Design review of a minibinder against a ferritin-like domain-containing protein from Actinomycetota

Target sequence: MASRRHLYDIFNQFLRLARTAKLQYEQHLTDIDHEPAQSILANIINEENQHIQWLVTGIEDAGGIPAADHYDTVNPEVFEHMMRANYDLESQIVSEYELHLEEIWDPQLRALAEVILKQARSHKEEFRGLLEDFGTDELMDETG

Starting binder sequence: VVSFSDSDDDDDESSNSAISLLMLMLLQILLNLDDSSKGKDGKQDKITNKLASMLMDLFFKFRRQA

All structures and effects described here were predicted by computation, and none was measured in an experiment.

1. The starting design, as the first reference, received D57F, F60Y and R63L. Binder D57 had hydrogen-bonded to target W54, F60 had rested against target W54, T57 and L112, and R63 had formed a salt bridge with target D61. The predicted effect was strongly negative, and no reliable pose emerged. Losing polar links at both 57 and 63 may have contributed, but the changes could not be separated.

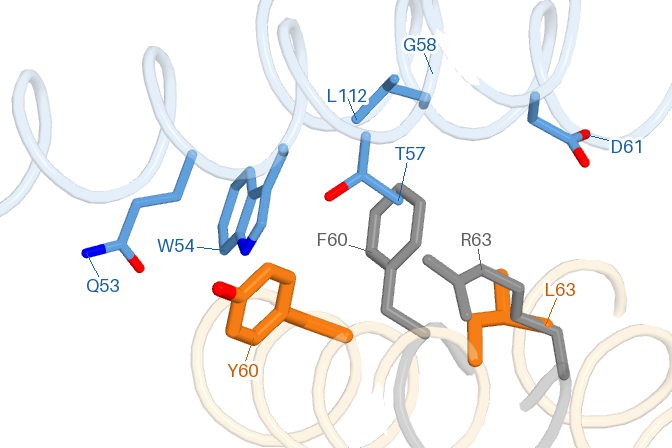
F60Y and R63L near target W54, T57, D61 and L112, with old side chains in gray, new ones in orange and target residues in blue. Here and below, any dashes link polar atoms that lie close in one sampled model; the text goes by what most predictions agree on, which may be fewer bonds.

2. V2F and G42K changed a loop position and a position in the binder's second helix, neither in steady contact with the target. The predicted effect was positive, and this variant became the reference. Binder F2 made no lasting contact, while K42 formed a salt bridge with target E126. That charge pairing was the likelier cause, though it was not tested alone.

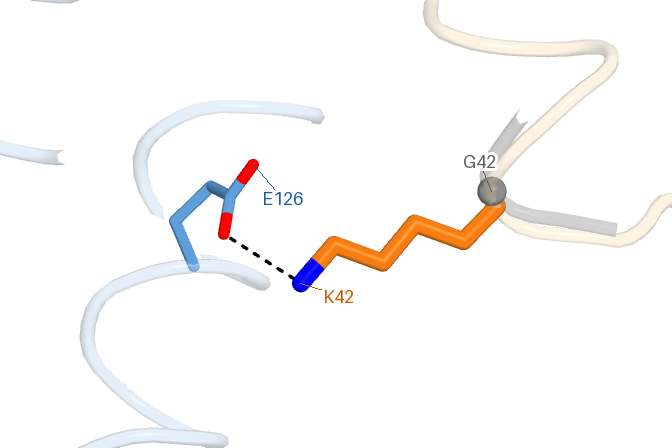
G42K beside target E126.

3. L24F and N49T came next. Binder L24, in the first helix, had touched target Q108, while N49, in the second, had hydrogen-bonded to target K118 and S122 and made a backbone hydrogen bond with Q119. The variant had a negative predicted effect. F24 reached target P107 as well as Q108, but T49 only lay against K118 and Q119. The pose shifted, and hydrogen bonds from binder D45 to target S122 and binder S53 to target Q50 disappeared. Threonine probably could not reproduce the bonding of the asparagine amide.

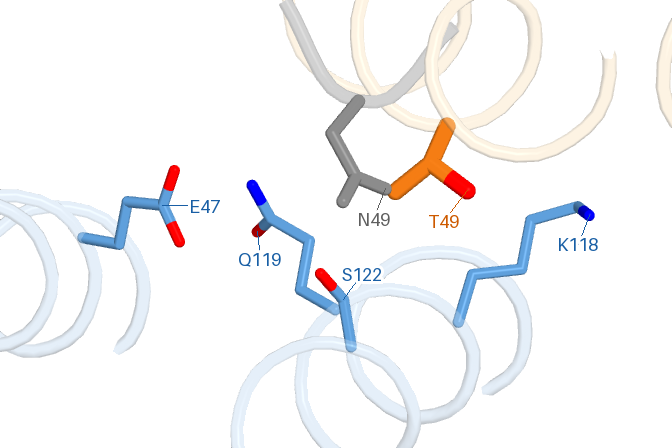
N49T among target K118, Q119 and S122.

4. L27Q, D57R and F59H replaced the binder residues touching target V115, W54 and Q108, respectively. The predicted effect was strongly negative, leaving no dependable pose to inspect. Making the nonpolar side chains at 27 and 59 more polar may have weakened the packing, and arginine may have suited the site beside W54 poorly.

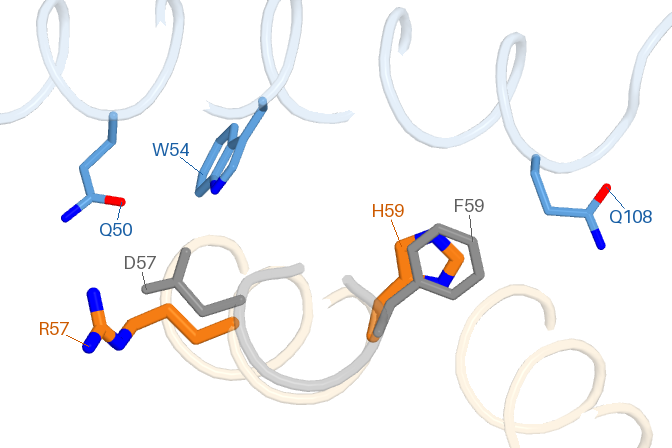
D57R and F59H with target Q50, W54 and Q108.

5. L24Y, K42N and M56I were combined. Binder L24 had met target Q108, K42 had paired with target E126, and M56 had lain across target W54, L112 and V115. The result was a large negative predicted effect, with the binder's placement uncertain. Asparagine removed the charge at 42, and branched isoleucine may have fitted the hydrophobic patch less well than flexible methionine.

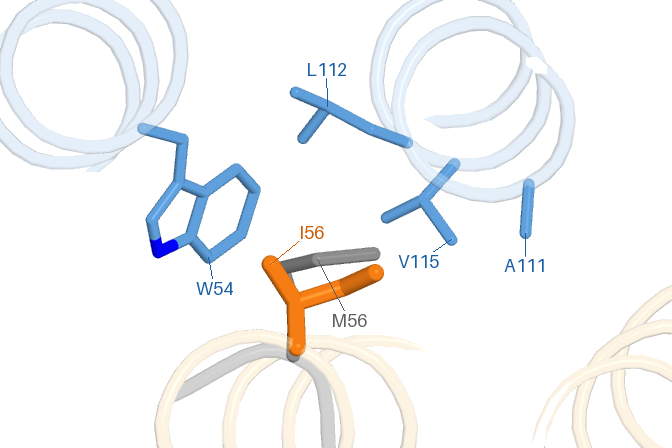
M56I near target W54, L112 and V115.

6. A52L enlarged a binder residue touching target V115, and R63K altered the one paired with target D61. The predicted effect was neutral, so the reference stayed. L52 extended to target K118, and K63 kept the salt bridge while adding a hydrogen bond to target Q108. Binder R64 also gained contact with target T57 and a salt bridge with E60. These additions did not explain the lack of improvement.

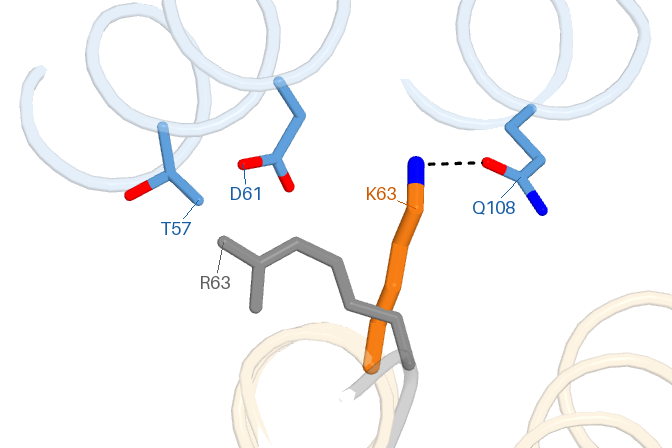
R63K with target T57, D61 and Q108.

7. L24A shortened the binder side chain next to target Q108, while F60Y added a hydroxyl to the ring against target W54, T57 and L112. Together they had a strongly negative predicted effect and gave no credible pose. Lost packing at 24 or a polar group in the snug site at 60 could have been responsible.

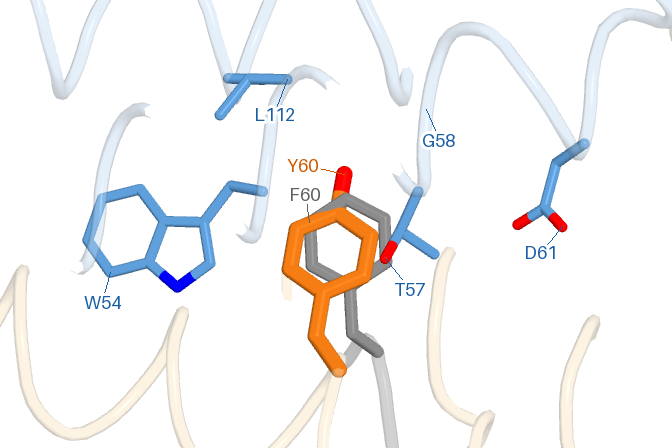
F60Y among target W54, T57, G58 and L112.

8. L27I, K50R and R63K were applied together. Binder L27 had touched target V115, K50 had had no steady partner, and R63 had paired with target D61. Here the predicted effect was positive, and all three changes entered the reference. I27 only grazed target A111 and V115, R50 stayed free, and binder L31 gained contact with V115. K63 held D61 and hydrogen-bonded to target Q108. Since R63K had also been in neutral variant 6, the gain could not be assigned to it alone.

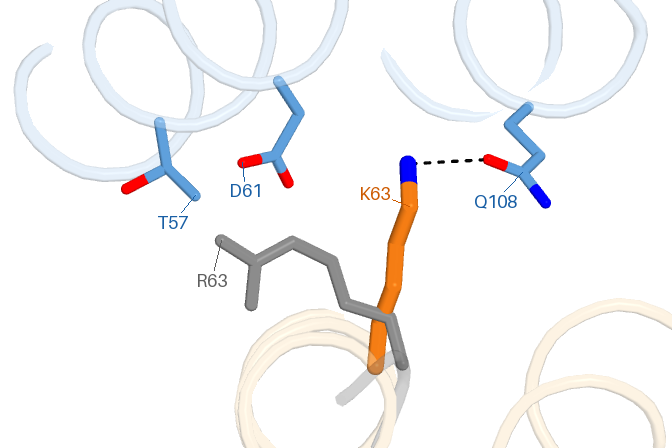
R63K beside target D61 and Q108.

9. D34E lengthened a binder residue salt-bridged to target K118, and F60L removed the ring resting on target W54, T57, G58 and L112. The predicted effect was sharply negative. E34 kept its salt bridge, but L60 no longer reached G58 or L112, and binder S53 lost its hydrogen bond to target Q50. New contacts from binder Q28 to target E114 and binder R64 to target T57 did not compensate. Leucine probably underfilled the site.

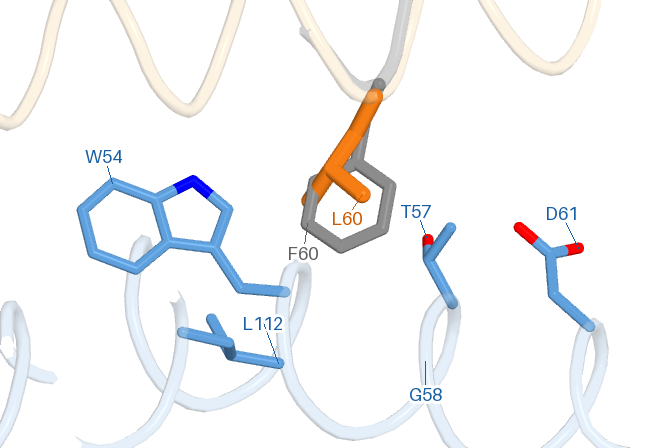
F60L with target W54, T57, G58 and L112.

10. N16A changed a first-helix binder residue with no steady target contact, and A52L enlarged the one against target V115. With a positive predicted effect, the pair was carried into the reference. L52 spanned target V115 and K118. Binder T48 and N49 also settled against K118, although T48 lost its hydrogen bond there. Closer packing around the lysine may have helped, as may the helix preference of A16, which made no contact. Neither change was isolated, and A52L had brought no net gain in variant 6.

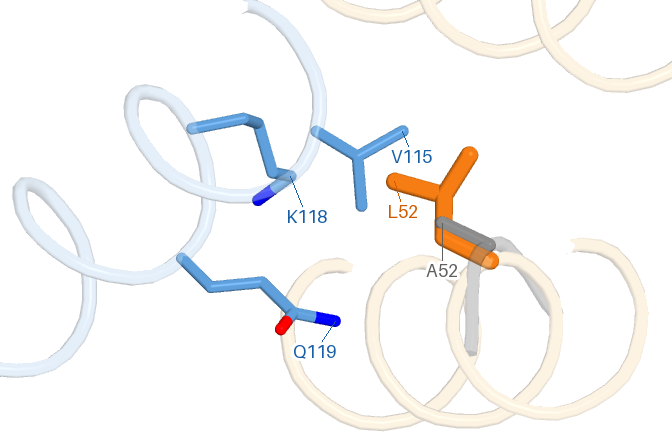
A52L near target V115, K118 and Q119.

11. Q28F, N49E and L52Q followed. Binder Q28 had hydrogen-bonded to target E114, N49 had bonded to target K118, Q119 and S122, and L52 had covered target V115 and K118. A strongly negative predicted effect resulted, without a trustworthy pose. Each change plausibly mismatched its site: phenylalanine cannot form the side-chain hydrogen bond, glutamate lacks the amide donor, and glutamine put a polar group against valine.

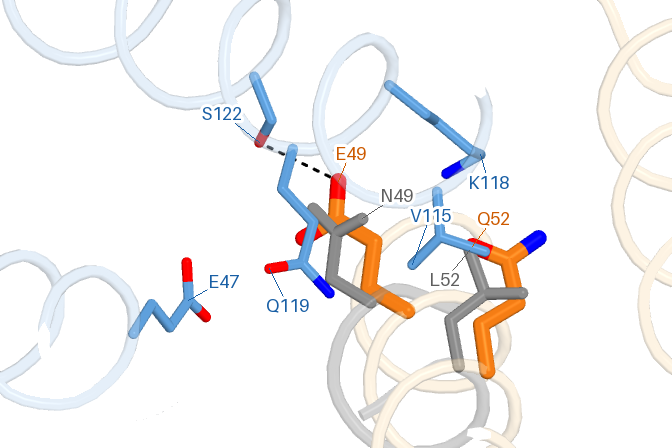
N49E and L52Q near target V115, K118, Q119 and S122.

12. F60Y, K63F and R64V altered the end of the binder's second helix. F60 had occupied the site by target W54, K63 had engaged target D61 and Q108, and R64 had paired with target E60 and D61. The predicted effect was heavily negative. Y60 kept its other contacts but lost target G58, F63 had no steady partner, and V64 touched only target T57. Leaving the acidic patch without positive partners probably contributed.

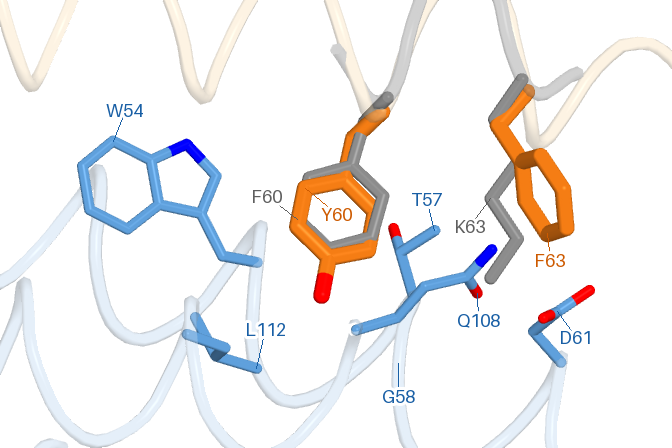
F60Y and K63F with target W54, T57, D61, Q108 and L112.

13. D6A, in a binder loop, and L22E, in the first helix, replaced residues with no lasting target contact. The predicted effect was negligible, and the reference was retained. Neither new residue engaged the target, which likely explained why the altered charges mattered so little.

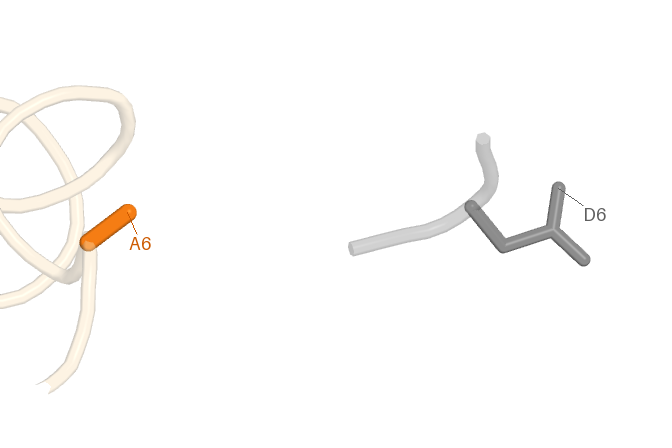
D6A, with the old binder laid onto the new pose and no target residue close enough to draw.

14. A18V changed a binder position without a steady partner, and D57N neutralized the residue hydrogen-bonded to target W54. The predicted effect was essentially neutral, and neither change was kept. V18 made no contact, while binder T48, N49 and L52 lost packing against target K118. N57 preserved both the bond and the packing with W54, suggesting that a small hydrogen-bond acceptor sufficed without the charge.

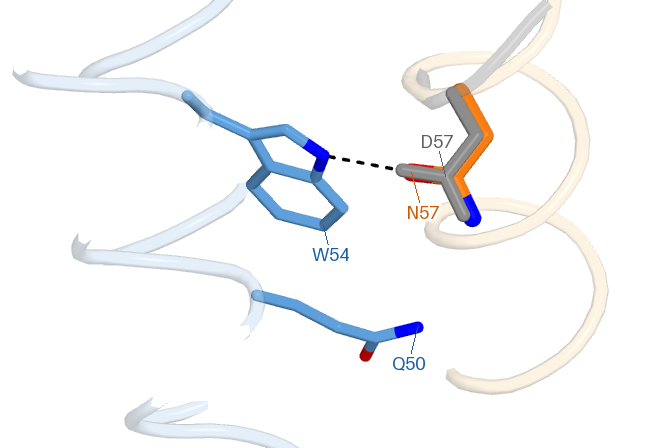
D57N with target Q50 and W54.

15. R64K replaced the binder arginine paired with target E60 and D61, and Q65A replaced its unengaged neighbor. The predicted effect was again neutral, leaving the reference in place. Neither new residue held a target contact, and binder N49, F60 and K63 lost some packing. The salt bridges at 64 therefore seemed dispensable while K63 was present.

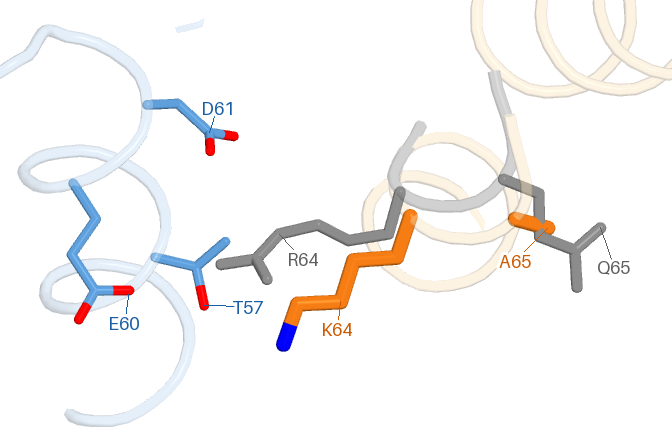
R64K and Q65A near target T57, E60 and D61.

16. L24W, L52N and D57W changed binder residues that had touched target Q108 and A111, V115 and K118, and W54, respectively. The predicted effect proved strongly negative, and no convincing pose was found. The tryptophans may have crowded the interface, while asparagine offered target V115 little nonpolar surface.

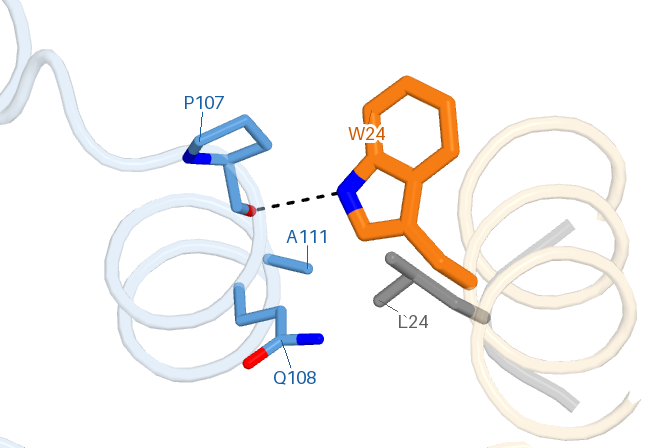
L24W near target P107, Q108 and A111.

17. N49R replaced the binder amide bonded to target K118, Q119 and S122, and F60V replaced the ring on target W54, T57, G58 and L112. The pair had a large negative predicted effect. R49 formed salt bridges with target E47 and E126 and touched S122, but the original hydrogen bonds were gone. Binder D45 lost its links to K118 and S122, and V60 reached only W54 and T57. The new charge pairs apparently could not offset the losses at both sites.

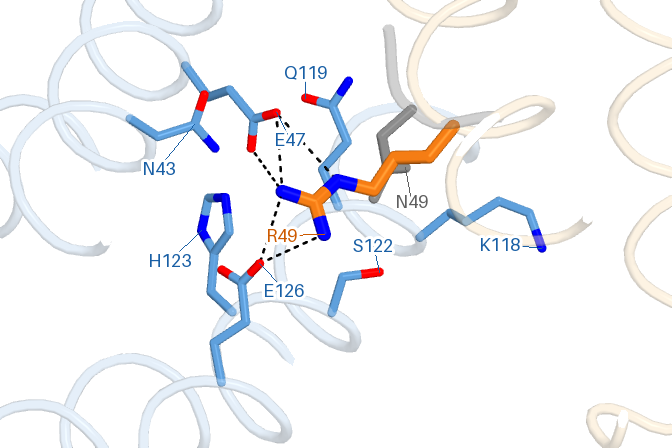
N49R among target E47, K118, Q119, S122 and E126.

18. I27Y, S53M and F60H were made together. Binder I27 had brushed target V115, S53 had hydrogen-bonded to target Q50 and Q119 beside W54, and F60 had filled the site between target W54 and L112. The predicted effect was strongly negative, with the pose unresolved. Added bulk at 27 and 53, lost serine bonds or a more polar ring at 60 could each have contributed.

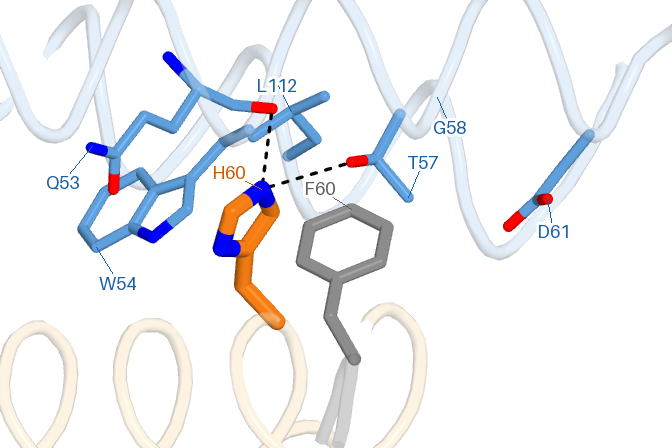
F60H near target W54, T57, G58 and L112.

19. L24Y and L31I changed the binder's first helix, where L24 had touched target Q108 and A111, and L31 had covered target E114, V115 and K118. Their predicted effect was strongly negative. Y24 traded Q108 for target P107, I31 retained only E114, and binder K63 lost packing against target D61. Isoleucine, which branches nearer the backbone, probably lacked leucine's reach, though the tyrosine may have shared responsibility.

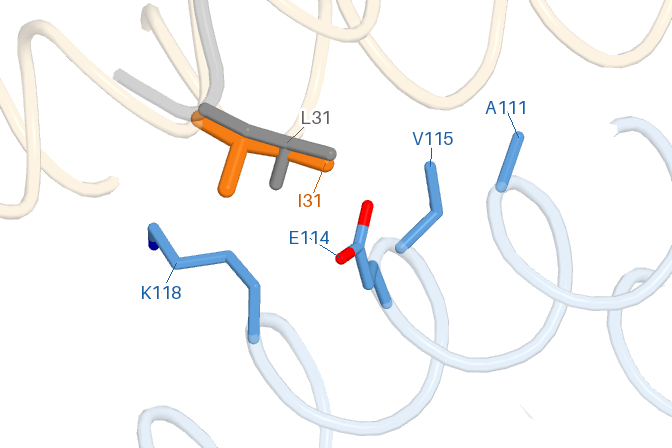
L31I with target A111, E114, V115 and K118.

Variant 10 was the best design overall, with a confidently modelled interface and a strongly positive predicted effect relative to the start. It carried V2F, N16A, L27I, G42K, K50R, A52L and R63K, although the K42 salt bridge was not among its final steady contacts.

Final binder sequence: VFSFSDSDDDDDESSASAISLLMLMLIQILLNLDDSSKGKDKKQDKITNRLLSMLMDLFFKFKRQA

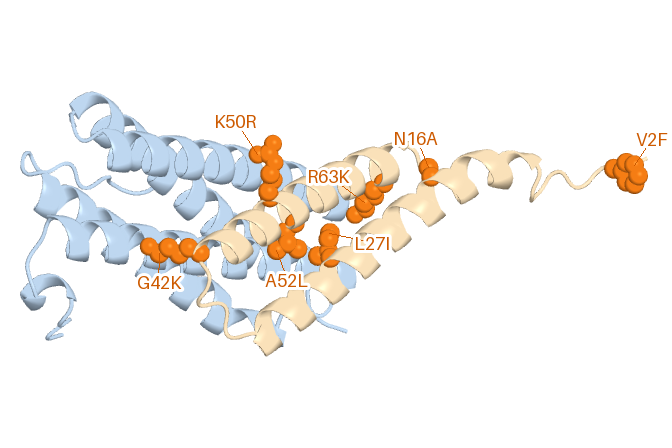
The final complex, with the target in pale blue, the binder in pale orange and side chains that differ from the start as orange spheres.

The predictions favored a nonpolar binder surface over target W54, L112 and V115, formed by F60, M56, L52 and L31, with L24 and F59 beside target Q108. Around it they favored short polar binder side chains: N49 for target K118, Q119 and S122, S53 for Q50 and Q119, D45 for K118 and S122, and aspartate or asparagine at 57 for W54. Positive binder residues suited the acidic edges, with K63 at target D61 and K46 at E126, while the salt bridges of R64 appeared optional.

The predictions argued against replacing binder F60, N49 or L24, since every variant that did so fared worse. They also disfavored variants with bulky residues at 57, polar residues at 52, or isoleucine at 31 or 56. All of these changes came in combinations, so their individual costs remained inferences.